Student: The target is the addiction module antidote protein, HigA family, from the Vibrio harveyi group, possibly just one domain of it: MRSTKRKPCTVGEVLKLEFLEPLKISNADLAKAIGAHRNTVSNIINGKTALTSDLANKLAAALGNTPEFWLNIQHAVDVWDSKNTFEMTQKNIVPLVKLDSSMLAGGYALA

The starting nanobody, numbered sequentially like the target, is: QVQLQESGGGLVQPGGSLRLSCAASGTDLRFTNLGWYRQAPGKERELVASIFLSRFIDYAESVEGRFTISRDNVKNTLYLQMNSLKPEDTAMYYCRDEFKESWGQGTQVTVSS

Folding the sequences together gives this model.
């Protein structure tokens, strides 16, 4: 059971729980298939390695899905992380620009 | 382009049940992250339940044990089974494709005696 405020699943969680375990593929098998050290696969699973386009391509090729599938998972995590930290970051940075309603275009709420 | 169409809302007495449907096109529900959201008058839209793949299912605490999210991969349709409905469940219910950031039009659920 899970709360509505739960962090999105990571690439590593999906890789392990939905692909490697059900298909009985070891970390070593995957590492060999994508031409990487087994530490690379372990780091992906544990969330220590950021997903790159190159890695997304390799996972998709090895597992028979698309690079977009993996990139979408990572994007959701990045958005969630950003939303949970942006307010603090914003407090510590002096804006270089101050956008007003006339600069945003569109005309909404400007009246 | 993604199109999501909710149905199955209506008026129901407290303790009753409804099943919401979200028919999808332009996306394969097997490979996206799906959510049911609701918005009561004067309140912000809130996540009610989500489903991704086989193991990543999540529920708001307020609906846990009463609502069940599922999908039918053949019909490409997302479901929300709502049991033991309460007046506070009254809201417009929306489905969302989280990866495409696409919303359906909503279906109204009203729980009153």
């Amino acid at each position: 059971m899970r709360s509505t405020k739960r962090k999105p699943c990571t690439v590593g969680e999906v890789l392990k729980l939905e692909f490697l375990e059900p298909l009985k593929i070891s970390n070593a098998d995957l590492a060999k298939a994508i031409g990487a050290h087994r530490n690379t696969v372990s780091n992906i699973i544990n969330g220590k390695t950021a997903l790159t386009s190159d890695l997304a391509n390799k996972l998709a090729a090895a597992l028979g899905n698309t690079p977009e599938f993996w990139l979408n998972i990572q994007h959701a995590v990045d958005v969630w992380d950003s939303k949970n930290t942006f307010e603090m970051t914003q407090k510590n940075i002096v804006p270089l620009v101050k956008l007003d309603s006339s600069m945003l275009a569109g005309g909404y709420a400007l009246a | 382009q993604v199109q999501l169409q909710e149905s199955g809302g209506g008026l129901v007495q407290p303790g009753g049940s409804l099943r919401l449907s979200c028919a999808a096109s332009g996306t394969d529900l097997r490979f996206t992250n799906l959510g049911w959201y609701r918005q009561a008058p004067g309140k912000e839209r809130e996540l009610v339940a989500s489903i991704f793949l086989s193991r990543f299912i999540d529920y708001a605490e307020s609906v846990e044990g009463r609502f069940t999210i599922s999908r039918d991969n053949v019909k490409n349709t997302l479901y929300l089974q709502m049991n033991s409905l309460k007046p506070e469940d009254t809201a417009m219910y929306y489905c969302r494709d989280e990866f495409k950031e696409s919303w359906g039009q909503g279906t109204q659920v009203t729980v009153s005696s």

Tutor: All the structures and outcomes we discuss are computed predictions, not laboratory measurements.

Student: The first round tries F52L in the binder's CDR2. What happens?

Tutor: It is predicted to weaken binding. F52 rests against the target's C9, F69 and I73, and the smaller leucine keeps F69 and I73 but misses C9. The binder's L53 also loses target V14, and its L47 loses target T4, suggesting a looser fit overall.

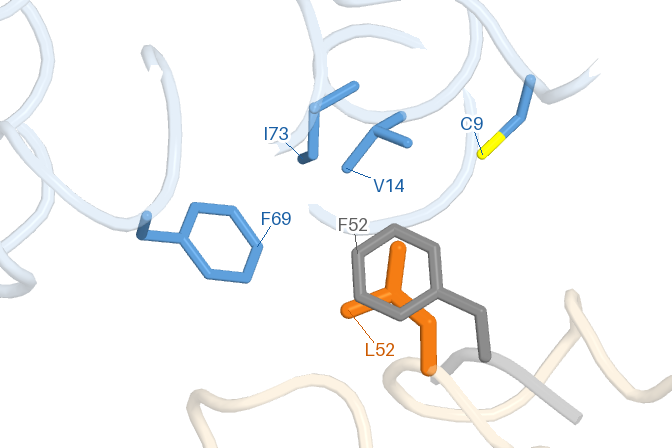
F52L beside target C9, V14, F69 and I73, with the old side chain gray, the new one orange and target residues blue. Only one of the repeated predictions is pictured each time, with dashes for its possible hydrogen bonds; the description keeps to bonds found in a majority of the models.

Student: What about F56H, in the same loop?

Tutor: That mutation is predicted to be very harmful. F56 lies across the target's C9, E13, V14, L17 and E18, and with histidine the binder cannot be placed reliably. A smaller, more polar ring probably suits this largely greasy surface poorly.

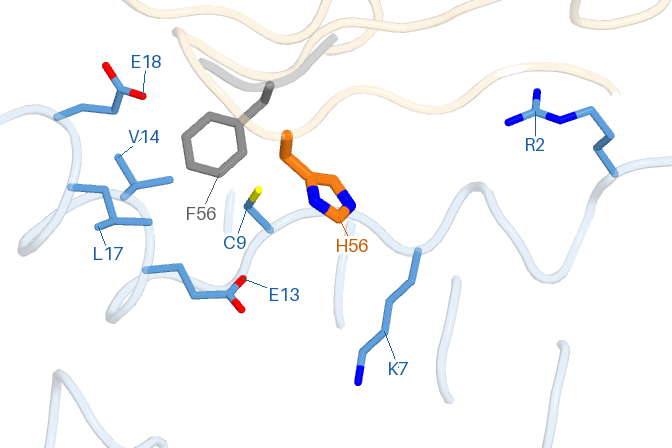
F56H with target residues including C9, E13, V14, L17 and E18.

Student: And R55F, next door?

Tutor: It is predicted to be harmless, without being a gain, so the starting design remains the current lead. Both side chains touch target L17 and E18, and the backbone hydrogen bond to E18 survives. The arginine's charge appears dispensable.

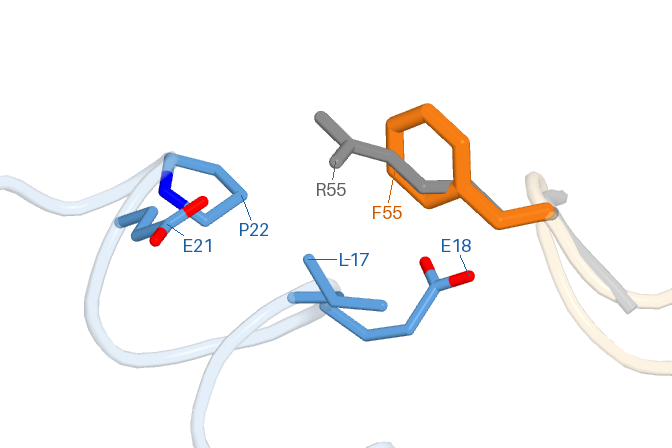
R55F near target L17, E18, E21 and P22.

Student: How does R55I fare together with I57D, also in CDR2?

Tutor: The pair is predicted to weaken binding. I55 keeps target L17 and the backbone bond to E18, but no longer nestles against E18. Binder position 57 makes no lasting contact either way. Isoleucine's branched shape or the new negative charge could be responsible.

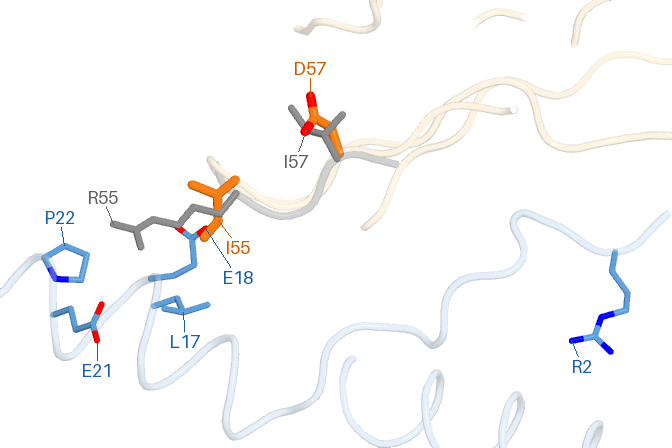
R55I and I57D with target R2, L17, E18, E21 and P22.

Student: What does F52P do?

Tutor: Binding is predicted to weaken sharply, and no dependable complex emerges. Proline removes the ring that meets target C9, F69 and I73, and its constrained backbone may also distort CDR2.

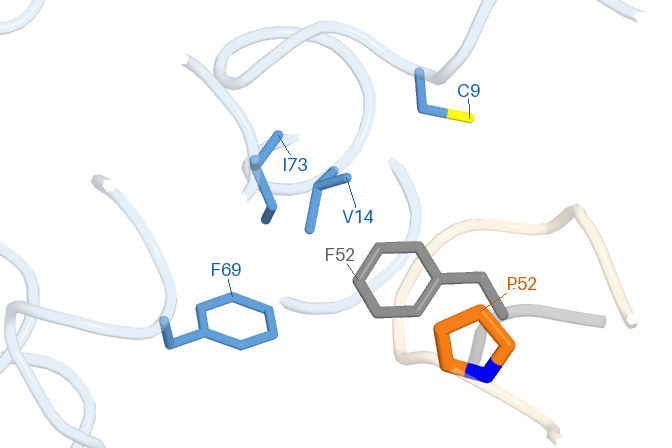
F52P beside target C9, V14, F69 and I73.

Student: Next is N33R, in CDR1.

Tutor: This is predicted to be helpful, and it joins the current lead. N33 has no consistent partner, while R33 comes close to the target's R2. Like charges ordinarily repel, so the contacts do not explain the gain.

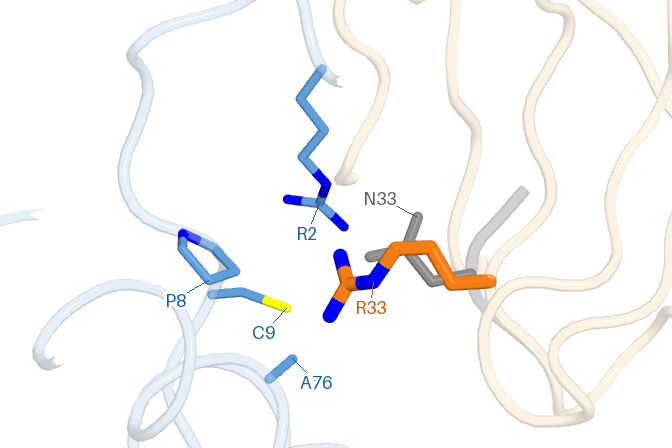
N33R near target R2, P8, C9 and A76.

Student: Suppose we add F31I in CDR1 and D58P in CDR2?

Tutor: Together they are predicted to be very harmful. In the current lead, F31 touches target F69 and D58 forms a salt bridge with target R6. After the mutations, the binder's position is uncertain. Losing the ring, losing the charge or stiffening the loop could each contribute.

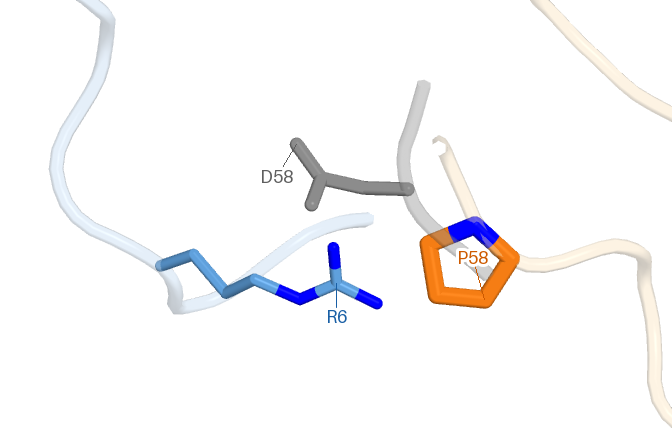
D58P with target R6.

Student: What about E98D, in CDR3?

Tutor: The prediction is essentially unchanged binding, so E98 stays. Glutamate only grazes target R2, whereas aspartate forms a salt bridge with it. Meanwhile the binder's R55 stops leaning on target E18. The effects may cancel, or an exposed salt bridge may simply be worth little.

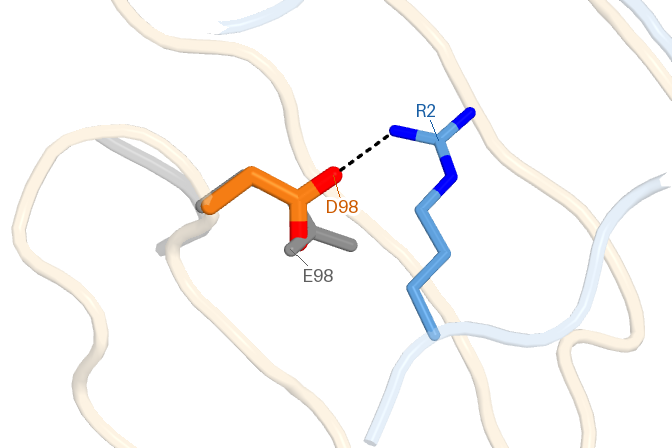
E98D with target R2.

Student: And if position 33 changes again, with R33I?

Tutor: That is predicted to weaken binding. Isoleucine only brushes target R2, although the binder's F52 picks up target V14. Relieving the apparent repulsion brings no net benefit. Arginine outperforms both asparagine and isoleucine here, perhaps through its reach, but the contacts leave that unresolved.

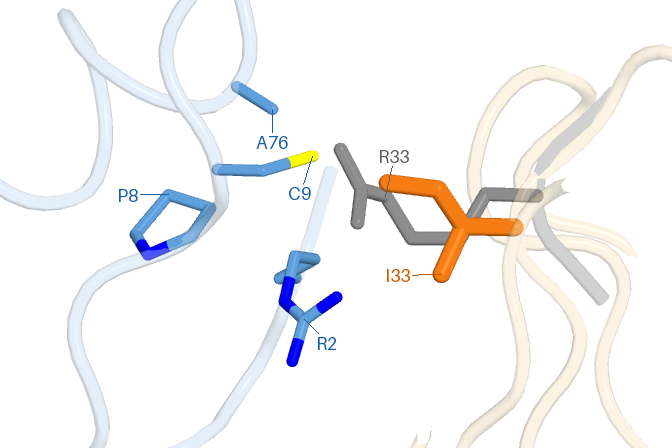
R33I near target R2, P8, C9 and A76.

Student: How does L53K, in CDR2, turn out?

Tutor: It is predicted to be strongly harmful. L53 sits against target V14, E18 and F69, and lysine loses V14. A new salt bridge between binder R55 and target E21 does not compensate. Despite the nearby acidic E18, this spot probably favors a nonpolar side chain, since burying a charge is costly.

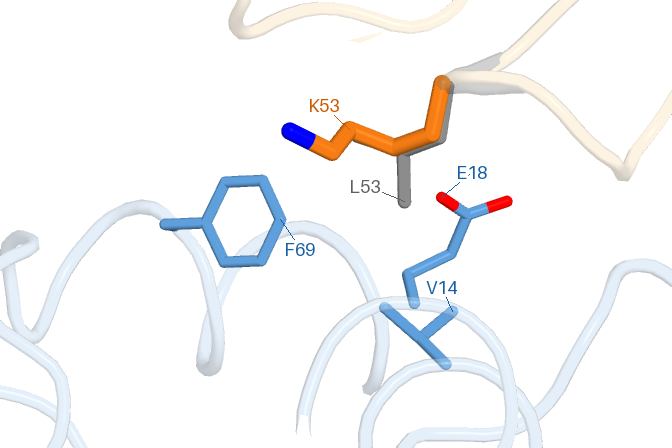
L53K beside target V14, E18 and F69.

Student: Now F56L, along with F99Y in CDR3?

Tutor: The combination is predicted to weaken binding greatly, leaving no trustworthy arrangement of the chains. Leucine offers less surface to the target patch spanning C9 to E18, while tyrosine adds a hydroxyl where F99 meets target N72 and I73. Their effects cannot be separated.

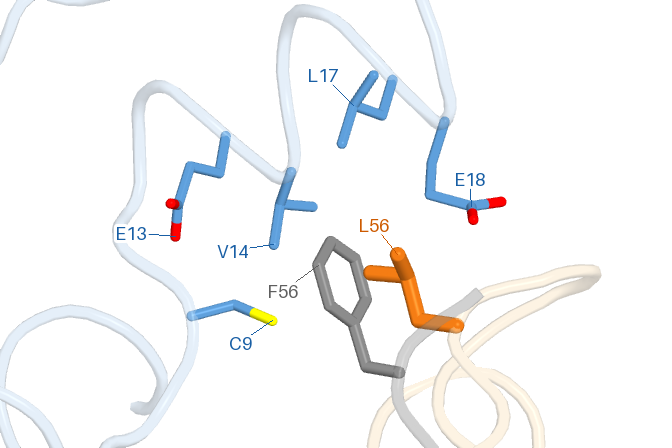
F56L with target C9, E13, V14, L17 and E18.

Student: What does F99W do alone?

Tutor: It is predicted to be harmful. Tryptophan keeps target N72 and I73 and reaches F69, but the binder's F56 loses target E13 and L17. Binder R55 also rearranges, making new polar contacts with L17 and E18. The bigger ring may nudge CDR2 out of its preferred seat.

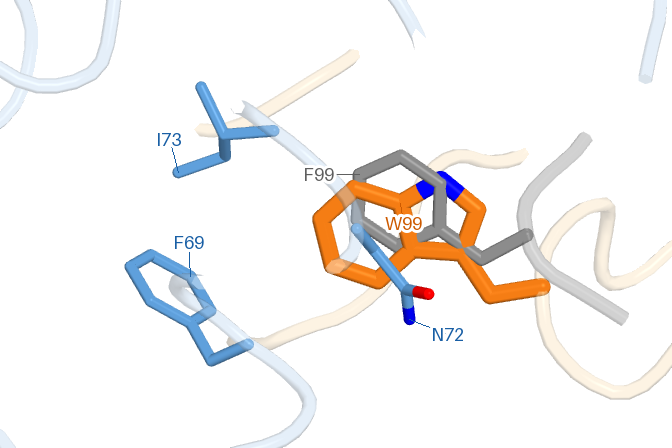
F99W beside target F69, N72 and I73.

Student: And F52I with L53F?

Tutor: A large weakening of binding is predicted, with no credible docked structure. The original residues together cover target C9, V14, E18, F69 and I73. Both replacements are hydrophobic, so shape is the likelier problem, though either could be at fault.

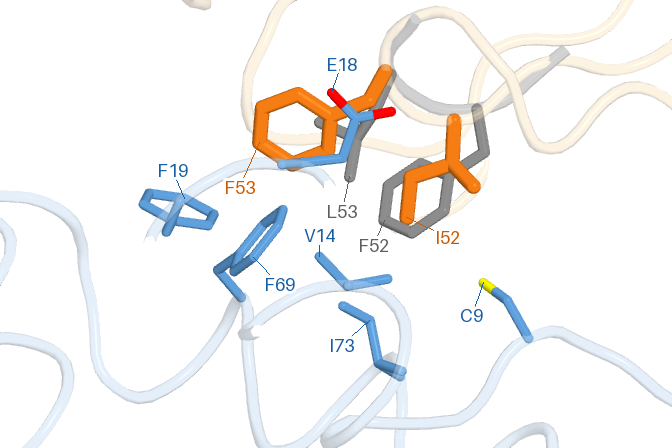
F52I and L53F with target C9, V14, E18, F19, F69 and I73.

Student: What happens when F52L is paired with R55L?

Tutor: They are predicted to strengthen binding, and both enter the current lead. L52 again keeps target F69 and I73 without C9, and L55 retains the arginine's contacts with L17 and E18. Elsewhere, binder L53 trades target V14 for F19, binder F31 reaches target N65, and binder Y59 gains a backbone hydrogen bond to target R6.

The interface seems to settle differently. F52L alone was unfavorable, but that was before N33R, and R55L has not been tried alone, so neither mutation earns sole credit.

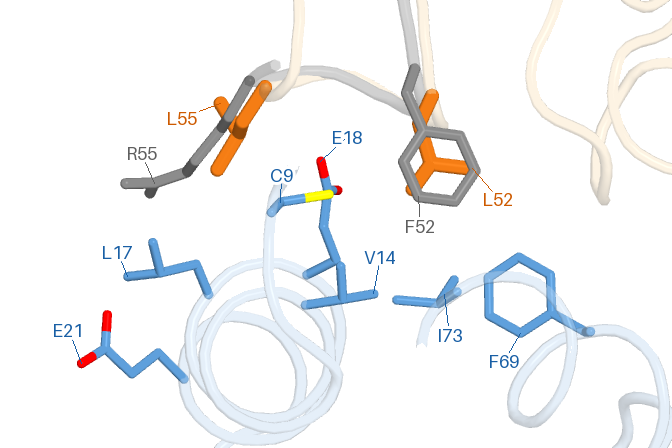
F52L and R55L with target C9, V14, L17, E18, E21, F69 and I73.

Student: Back in CDR1, how does F31W do?

Tutor: It is predicted to be helpful and is carried forward. Tryptophan meets the same target residues as phenylalanine, N65 and F69, while the backbone bond from binder Y59 to target R6 disappears. The broader ring may cover this patch more fully, though no new partner accounts for the gain.

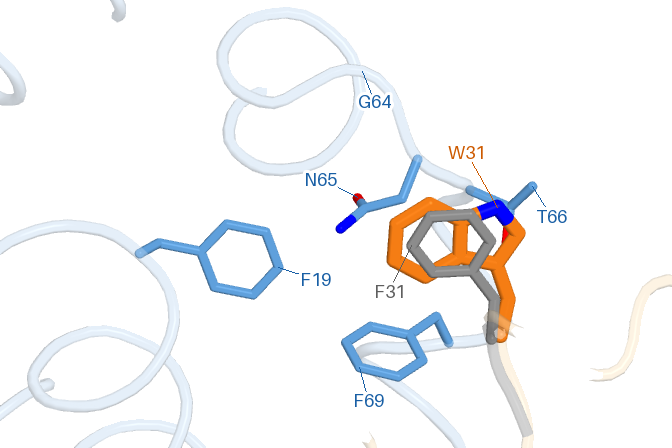
F31W near target F19, G64, N65, T66 and F69.

Student: What about F56Y?

Tutor: Weaker binding is predicted. Tyrosine holds on to target C9, V14 and E18 but loses E13 and L17. Its hydroxyl may shift the ring, which fits the histidine result: this site seems to dislike added polarity.

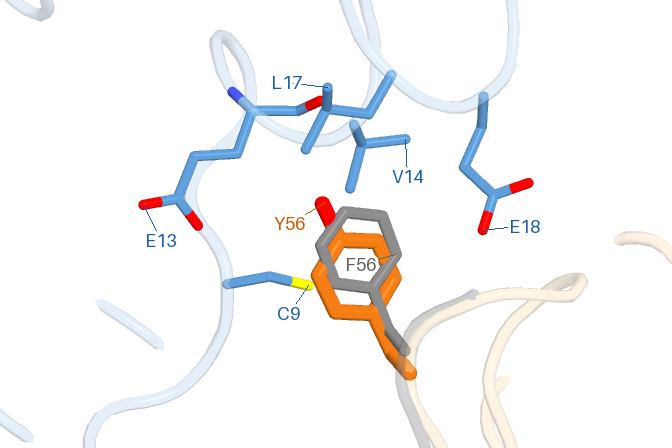
F56Y with target C9, E13, V14, L17 and E18.

Student: And T32V in CDR1, combined with F99W?

Tutor: This round is predicted to be harmful. T32 lightly touches target F69, whereas valine has no lasting contact. W99 again adds target F69 to N72 and I73. Since F99W was unfavorable alone in an earlier lead, it is a plausible cause, but the effect of T32V remains unknown.

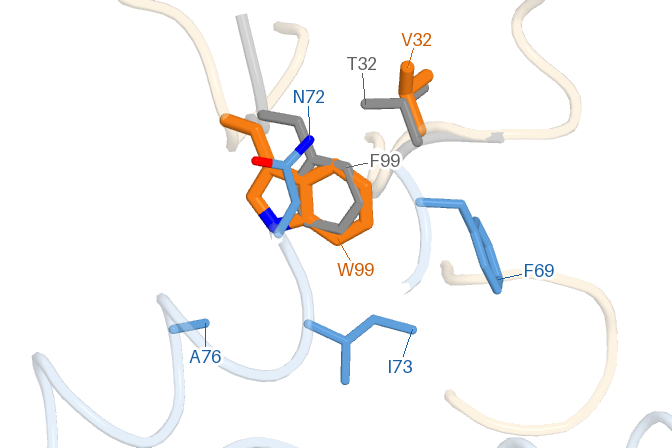
T32V and F99W with target F69, N72, I73 and A76.

Student: Which design comes out best overall?

Tutor: The one carrying F31W, N33R, F52L and R55L. It is predicted to bind much more strongly than the start, with a confidently modelled interface. Its sequence is: QVQLQESGGGLVQPGGSLRLSCAASGTDLRWTRLGWYRQAPGKERELVASILLSLFIDYAESVEGRFTISRDNVKNTLYLQMNSLKPEDTAMYYCRDEFKESWGQGTQVTVSS

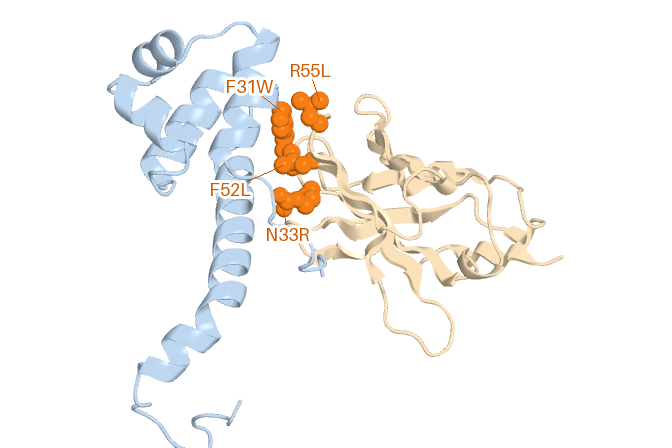
The final complex, with the target pale blue, the binder pale orange and side chains that differ from the start as orange spheres.

Student: So what does this target want from a binder?

Tutor: The predictions favor well-fitted hydrophobic side chains, mostly from CDR2. The binder's F56 covers target C9, E13, V14, L17 and E18, and no tested replacement matches it. Leucine suits binder position 53, against target E18, F19 and F69. Leucines at 52 and 55 are favored as a pair, meeting target F69 and I73, and L17 and E18, respectively. On either side, the preferred rings are tryptophan at binder position 31, against target N65 and F69, and phenylalanine at 99, against target N72 and I73.

Polar contacts complete the modelled interface. Target E18 forms hydrogen bonds with binder S54 and the backbone of L55. Binder D58 pairs with target R2 and R6, and binder S50 hydrogen-bonds to R2, although these residues are never changed alone. Arginine is favored at binder position 33, for unclear reasons.

The predictions argue against proline at binder position 52, lysine at 53, more polar rings at 56 and tryptophan at 99. An extra salt bridge or a larger ring is no sure gain here, especially if it disturbs how CDR2 sits against the target.